Mutating a nanobody against an FtrD-like domain

The target is the membrane iron-sulfur containing protein FtrD-like domain-containing protein from a Peptococcaceae bacterium: MSSGGELIINKEDITKTASFYPYESNGTYMEIIAVRANDDTVRTALNTCQVCYSSGRGYYEQLGDVLICNNCGNQFTIDQIEKIKGGCNPVPILDDMKTENDDQIAINAESLAAFEPLFANWKR

The starting nanobody, numbered sequentially along the chain rather than by an antibody scheme, is: EVQLVESGGGVVQPGGSLRLSCVASRIGYTLENIAWYRQTPGNQRDWLATIARNGVSRYADSVKGRFTVSRDNAKNTVYLQMNSLRPEDTALYYCRDLFKGYWGQGTLVTVSS

Predicted starting complex, target first:
């Protein structure tokens, strides 16, 4: 589990089955979703949303090509990650929060720290 | 497109206080998870604090204990209370919608030495 530094995602590890990366930011546990979309790009998001984050069940599980929120039951396609913003969608990790080369995505530690309030009570 | 609007910047002596405000330019746009950043010339924007819609907040170590982020949801406004200001706090201060990535245009804070 990564803690306090950049979160490094090796793109060769990422398939159409979502990976949930544990991360600790200043004592706050969080999870980052990485998953390969149909256009062969790797999509990144938080394993929570801006609506259900305080419920204790505000995280996603994958069923086929959708992520399903364990609190509200809404479904979001993998292809929507990073492309559709707002509501119950997984909170995207935006381009200015990460760097990407042919092999890796490196997510900025300060950007992850900024999301700590969403992870205070997101998962029980 | 929605713009965020910061206000409350100004010139203050070391040890002084200022309160910044962040509002949305569009009526009906609800501020959700809002972060404050600052930028000095030639540098990247530095994260300072985030407040979630439910009031949970977190701070960068550099401002913890001196800055307080808060919100008044009835006024759809987020605030940054800055106390014990130092010359190194001189910067352009921005609020940001963390989910959609919207930035404000910034408000200048100058702490004169």
């Amino acid at each position: 589990m990564s803690s306090g530094g950049e979160l490094i995602i090796n793109k060769e590890d990422i398939t159409k089955t979502a990976s949930f990366y544990p991360y600790e930011s200043n004592g706050t546990y969080m999870e980052i979703i990485a998953v390969r979309a149909n256009d062969d790009t790797v999509r990144t998001a938080l394993n929570t949303c801006q609506v259900c984050y305080s419920s204790g069940r505000g995280y996603y599980e994958q069923l086929g090509d959708v992520l399903i929120c364990n609190n509200c039951g809404n479904q979001f396609t993998i292809d929507q990650i990073e492309k559709i913003k707002g509501g119950c969608n997984p909170v995207p990790i935006l381009d200015d929060m990460k760097t990407e080369n042919d092999d890796q995505i490196a997510i900025n530690a300060e950007s992850l720290a900024a999301f700590e309030p969403l992870f205070a009570n997101w998962k029980r | 497109e929605v713009q965020l609007v910061e206000s409350g910047g100004g010139v203050v002596q070391p040890g002084g206080s200022l309160r910044l405000s962040c509002v949305a330019s569009r009526i009906g746009y609800t501020l959700e998870n809002i972060a404050w950043y600052r930028q000095t010339p030639g540098n990247q924007r530095d994260w300072l604090a985030t407040i979630a819609r439910n009031g949970v907040s977190r701070y960068a170590d550099s401002v913890k204990g001196r800055f307080t982020v808060s919100r008044d949801n009835a006024k759809n406004t987020v605030y940054l209370q800055m106390n014990s200001l130092r010359p190194e706090d001189t910067a352009l201060y921005y609020c940001r919608d963390l989910f959609k990535g919207y930035w404000g245009q910034g408000t200048l804070v100058t702490v004169s030495s």

All structures here are predictions, and each mutation's effect comes from comparing computed interfaces, not from measurement.

With the starting nanobody as the parent, the CDR3 mutation L98W decreases predicted affinity sharply. The binder's Leu98 rests against the target's Ala114 and Phe115, whereas the mutant cannot be placed on the target with confidence. Tryptophan is also hydrophobic, so the likely problem is its much larger, rigid ring system.

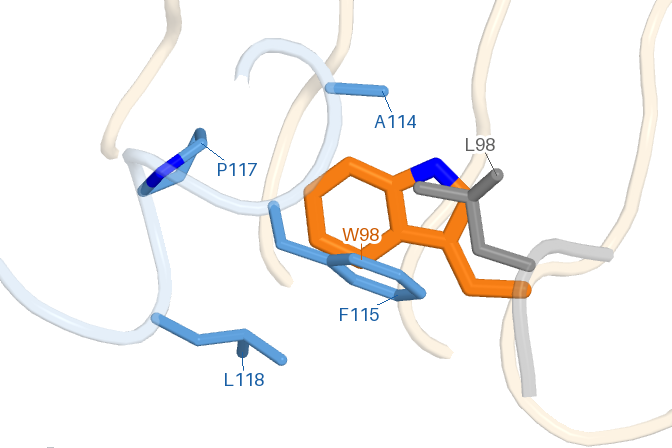
L98W laid onto the parent's pose near target Ala114, Phe115, Pro117 and Leu118, with the old side chain gray, the new one orange and the target's residues blue. Dashes in these pictures mark polar contacts in a single prediction; the text counts only contacts that most of the models share.

R58F, in CDR2, brings a large decrease in predicted affinity. The binder's Arg58 lies against the target's Glu116 and Pro117 and forms a salt bridge with Glu116. Phenylalanine has no charge to offer that carboxylate, which may be part of why no reliable binding mode emerges.

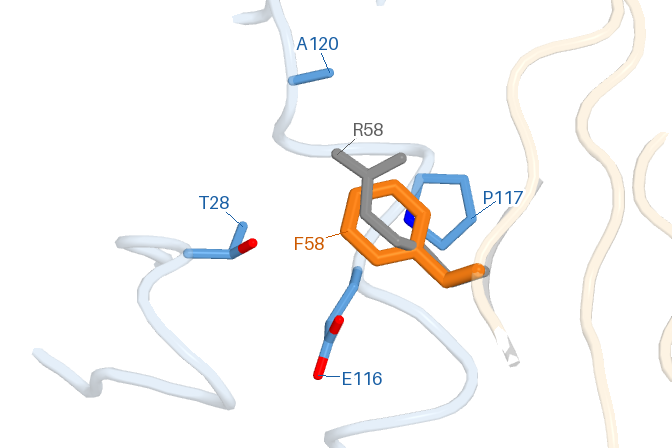
R58F with target Thr28, Glu116, Pro117 and Ala120.

Predicted affinity decreases with R58E. The new glutamate still touches the target's Glu116 and Pro117, but the salt bridge gives way to two negative charges close together. Repulsion in place of attraction is a plausible cause.

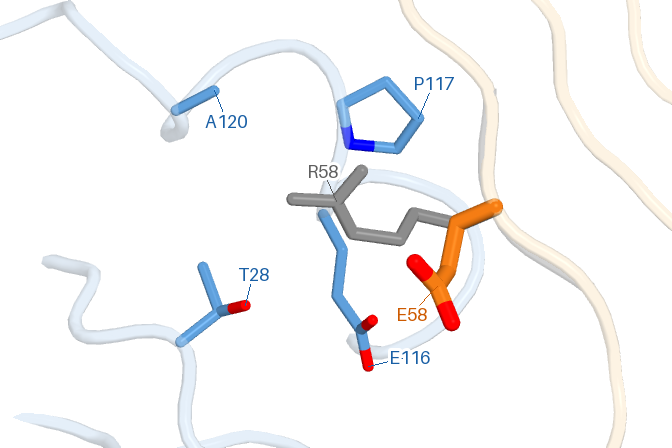
R58E beside target Thr28, Glu116, Pro117 and Ala120.

The CDR3 mutant F99K shows a steep decrease in predicted affinity. The parent's Phe99 nestles among the target's Gln50, Lys85, Gly86, Asn89, Val91 and Pro92, while the mutant's position on the target is uncertain. A flat, nonpolar ring can cover such a loop surface well. Lysine probably covers it poorly, and would also bring a positive charge near the target's Lys85.

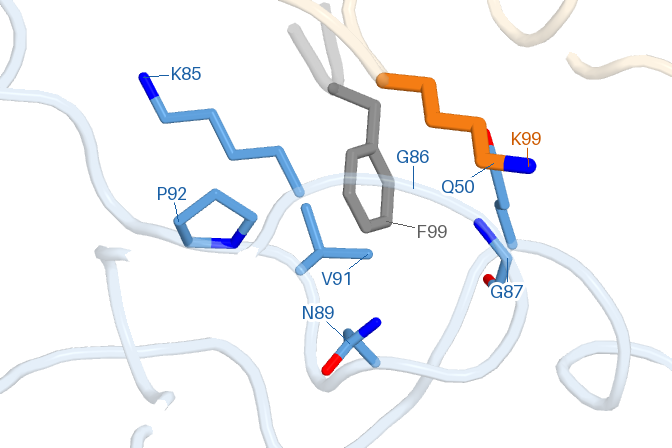
F99K superimposed on the parent's pose, among target Gln50, Lys85, Gly86, Gly87, Asn89, Val91 and Pro92.

For L98I, predicted affinity decreases. Isoleucine keeps the contact with the target's Phe115 but loses the one with Ala114. It is the same size as leucine and simply branches closer to the backbone, so this site appears sensitive to shape as well as bulk.

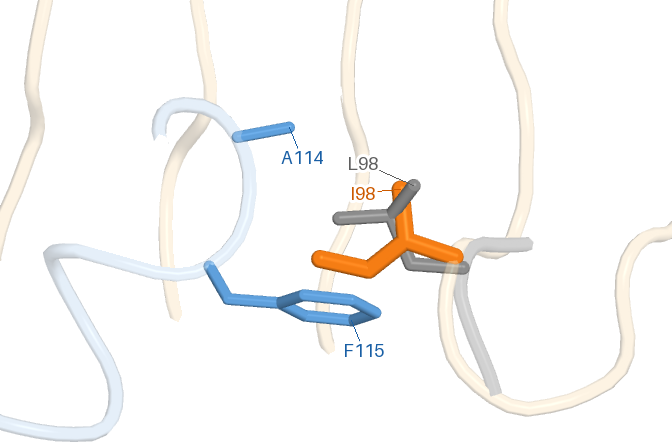
L98I next to target Ala114 and Phe115.

R58K leaves predicted affinity essentially unchanged. Like arginine, lysine lies along the target's Glu116 and Pro117 and makes the salt bridge to Glu116. Either long, positively charged side chain seems to serve, and the parent keeps its arginine.

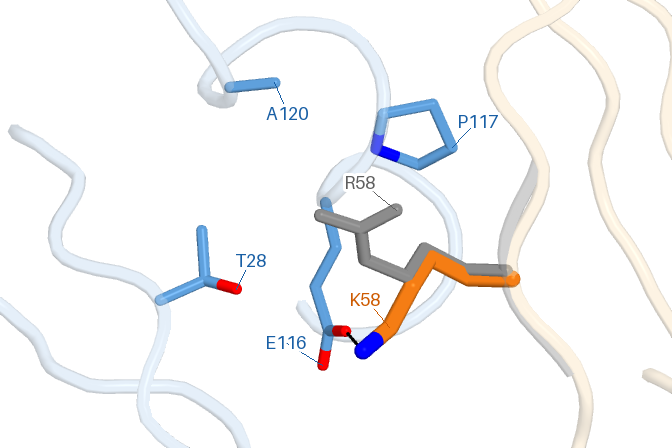
R58K alongside target Thr28, Glu116, Pro117 and Ala120.

In CDR3, R96S decreases predicted affinity by a wide margin. The binder's Arg96 forms a salt bridge with the target's Asp96, which happens to share its number. Serine is short and neutral and cannot replace that pairing. The mutant has no dependable modelled arrangement, suggesting that the bridge helps hold the nanobody in place.

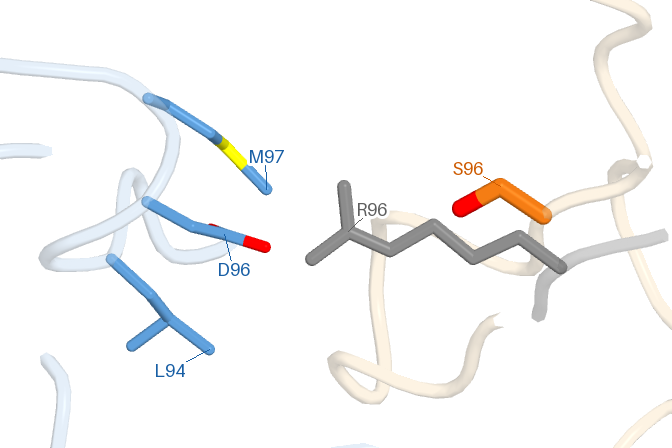
R96S with target Leu94, Asp96 and Met97.

A large decrease in predicted affinity follows T50Y, in CDR2. The binder's Thr50 hydrogen bonds to the backbone of the target's Ala114 and touches Pro117, but the mutant's docking is unresolved. Tyrosine also carries a hydroxyl, though at the far end of a ring, so it probably cannot make the same bond and may crowd the helix.

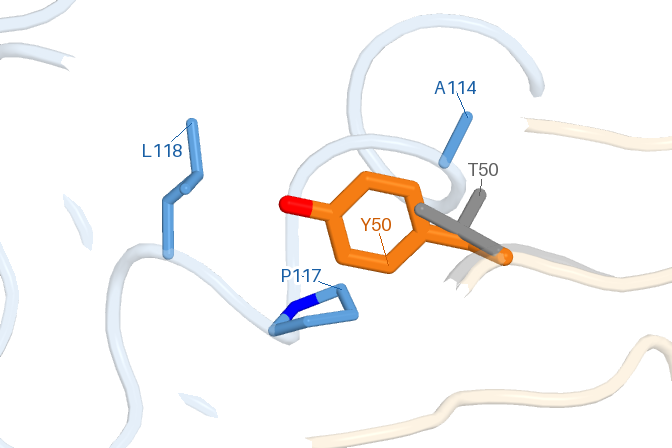
T50Y laid onto the parent's pose, by target Ala114, Pro117 and Leu118.

Combining E32S in CDR1 with F99W in CDR3 decreases predicted affinity greatly. In the parent, both Glu32 and Phe99 touch the target's Gln50, and Phe99 also reaches the loop from Lys85 to Pro92. No trustworthy complex is modelled for the mutant. Serine may be too short or tryptophan too large, and the pair does not tell us which.

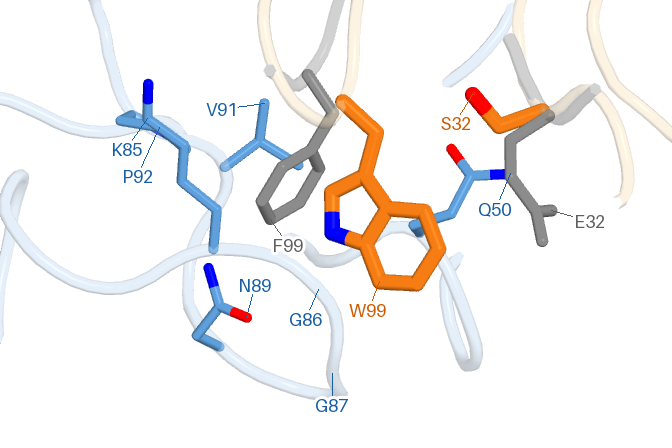
F99W and E32S with target Gln50, Lys85, Gly86, Gly87, Asn89, Val91 and Pro92.

With E32Y, predicted affinity increases. The binder's Tyr32 leans on the target's Gln50, just as Glu32 does, so no new partner explains the gain. An aromatic ring may give the glutamine a broader face to lie against, and it avoids shielding a charge from water. This mutant becomes the parent.

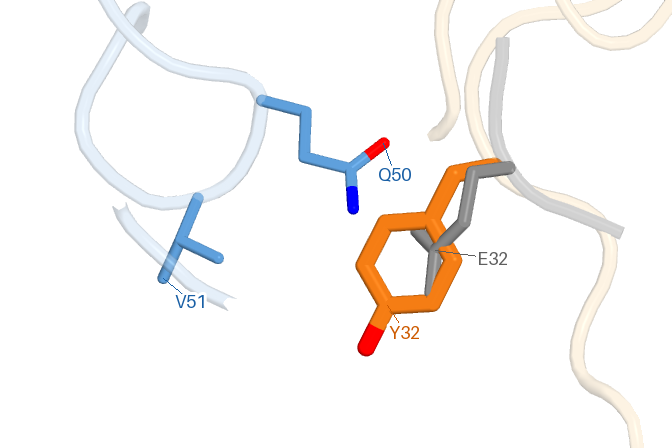
E32Y near target Gln50 and Val51.

Y32R together with T50S produces a steep decrease in predicted affinity. The parent's Tyr32 meets the target's Gln50, and its Thr50 meets Ala114 and Pro117, but the mutant cannot be positioned reliably. Arginine trades the ring for a flexible, charged chain, while serine keeps threonine's hydroxyl and drops its methyl group. Either change, or both, could be responsible.

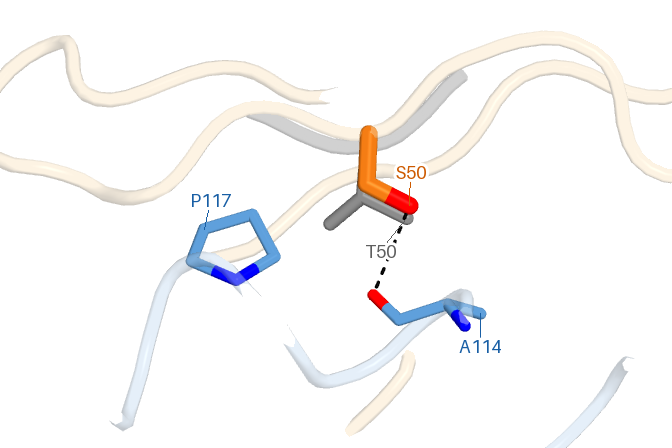
T50S beside target Ala114 and Pro117.

Predicted affinity decreases heavily when Y32L is paired with R58W. The binder gives up both the ring against the target's Gln50 and the charge that pairs with Glu116, and its binding mode becomes uncertain. The result resembles that of R58F, so it cannot tell us whether leucine alone would be tolerated at position 32.

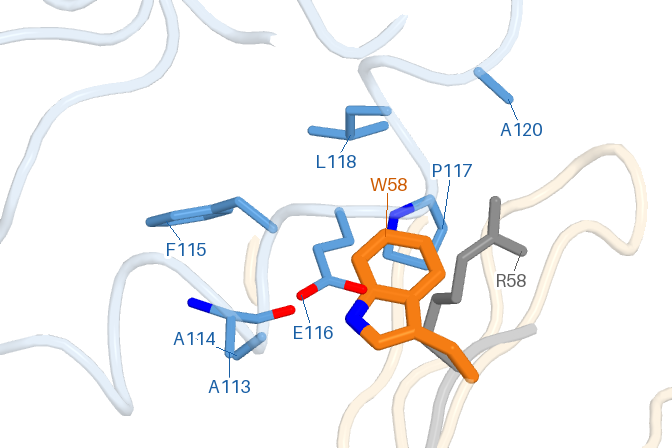
R58W superimposed on the parent's pose, with target Ala113, Ala114, Phe115, Glu116, Pro117, Leu118 and Ala120.

L98F decreases predicted affinity substantially. One might expect a phenylalanine to stack with the target's Phe115, yet no credible placement is found for the mutant. As with tryptophan, the ring probably does not fit the space that leucine occupies against Ala114 and Phe115.

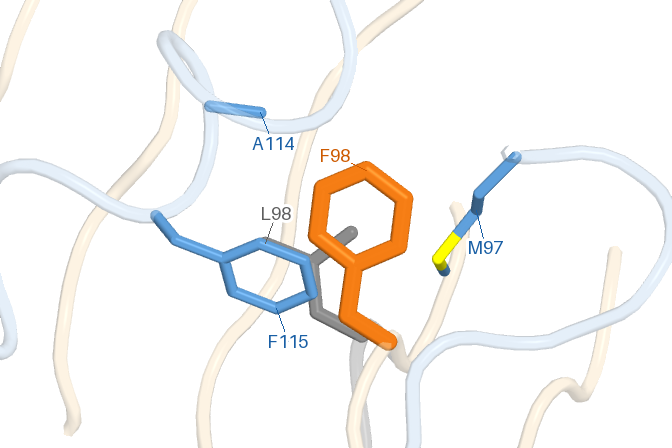
L98F with target Met97, Ala114 and Phe115.

For L98R, the decrease in predicted affinity is large, and the modelled complex is unreliable. Arginine would bring a long, charged side chain to the nonpolar Ala114 and Phe115 of the target. Taken together, the mutants at binder position 98 suggest a snug hydrophobic site suited to leucine's shape.

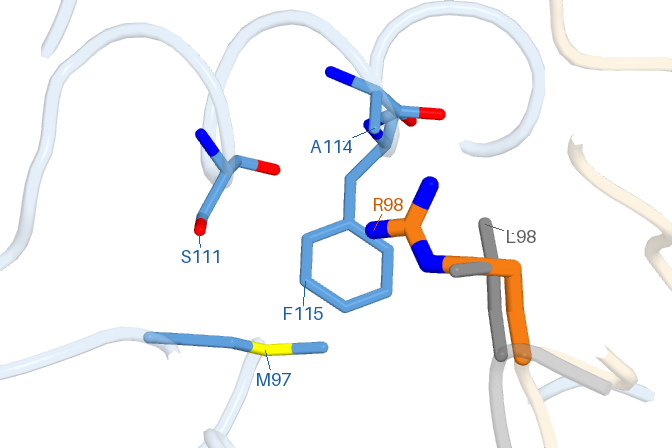
L98R laid onto the parent's pose, near target Met97, Ser111, Ala114 and Phe115.

The CDR2 mutation N54D increases predicted affinity. Like the asparagine, the binder's Asp54 sits against the target's Tyr53 and hydrogen bonds to it, including through the backbone. The contacts therefore do not explain the gain, although a carboxylate is generally a stronger hydrogen bond acceptor than an amide of similar size. The parent now carries E32Y and N54D.

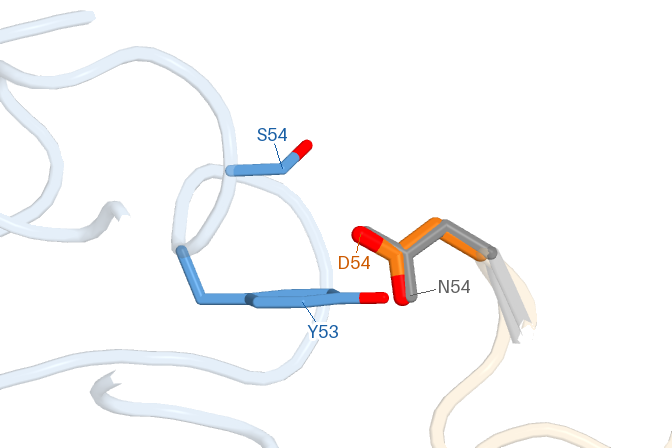
N54D next to target Tyr53 and Ser54.

With R58M, predicted affinity decreases sharply. Methionine maintains the packing against the target's Glu116 and Pro117 but makes no salt bridge, so packing alone seems insufficient. Only arginine and lysine hold up at this position. Charge is not a full explanation, however, because the repulsive glutamate costs less than methionine or phenylalanine, each against its own parent.

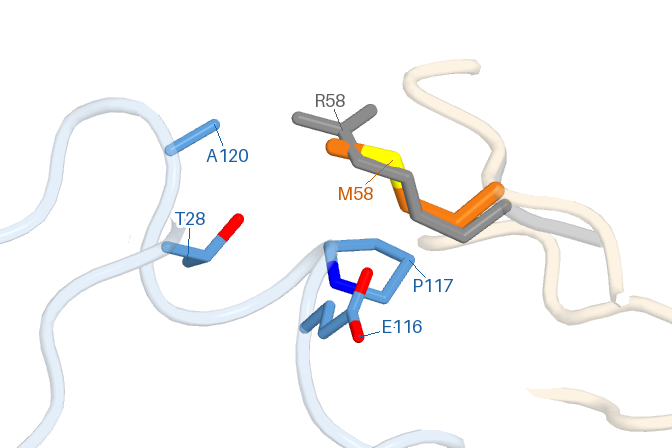
R58M with target Thr28, Glu116, Pro117 and Ala120.

When N33L in CDR1 is combined with K100R in CDR3, predicted affinity increases. The binder's Asn33 touches the target's Leu118, and Leu33 reaches Phe115 as well, placing a nonpolar side chain on a nonpolar patch. The binder's Arg100 keeps the lysine's contact with the target's Lys85 and adds a hydrogen bond to that residue's backbone. Both changes could plausibly help, but neither is tested alone. Both are carried forward.

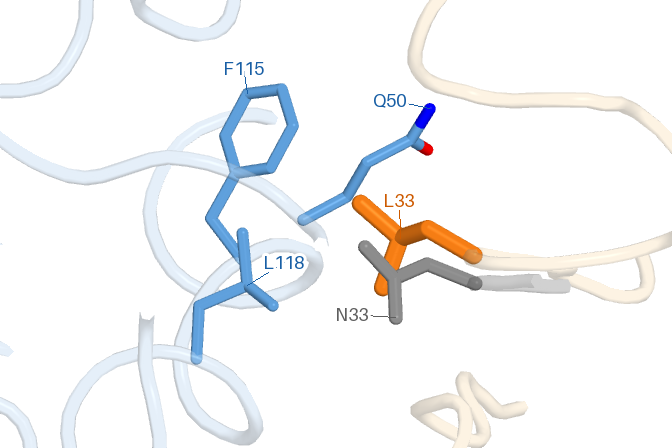
N33L among target Gln50, Phe115 and Leu118.

The best design overall carries E32Y, N33L, N54D and K100R. Its interface is modelled with confidence, and its predicted affinity is far higher than that of the starting nanobody.

Its sequence is: EVQLVESGGGVVQPGGSLRLSCVASRIGYTLYLIAWYRQTPGNQRDWLATIARDGVSRYADSVKGRFTVSRDNAKNTVYLQMNSLRPEDTALYYCRDLFRGYWGQGTLVTVSS

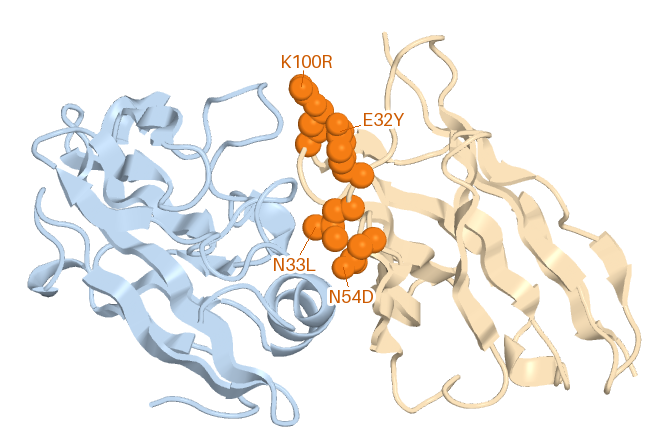
The whole final complex, with the target pale blue, the binder pale orange and the side chains that differ from the start as orange spheres.

Against this target, the predictions favor closely fitting side chains on the helical stretch from Ala114 to Leu118. The binder's Leu98 suits Ala114 and Phe115, and its small, hydroxyl-bearing Thr50 reaches the backbone of Ala114. Leu33 covers Phe115 and Leu118, though its support comes only from a double mutant. The target's acidic residues call for positive partners, with arginine at binder position 96 for Asp96, and arginine or lysine at position 58 for Glu116.

On the target's loops, the predictions favor the binder's Phe99 against the surface formed by Gln50 and the Lys85 to Pro92 segment, Tyr32 against Gln50, and Asp54 against Tyr53. Arg100, reaching the backbone of the target's Lys85, is favored in combination with Leu33. The changes they argue against are rings, a positive charge or altered branching at binder position 98, a bulky ring at 50, lysine at 99, and loss of the positive charge at 58 or 96.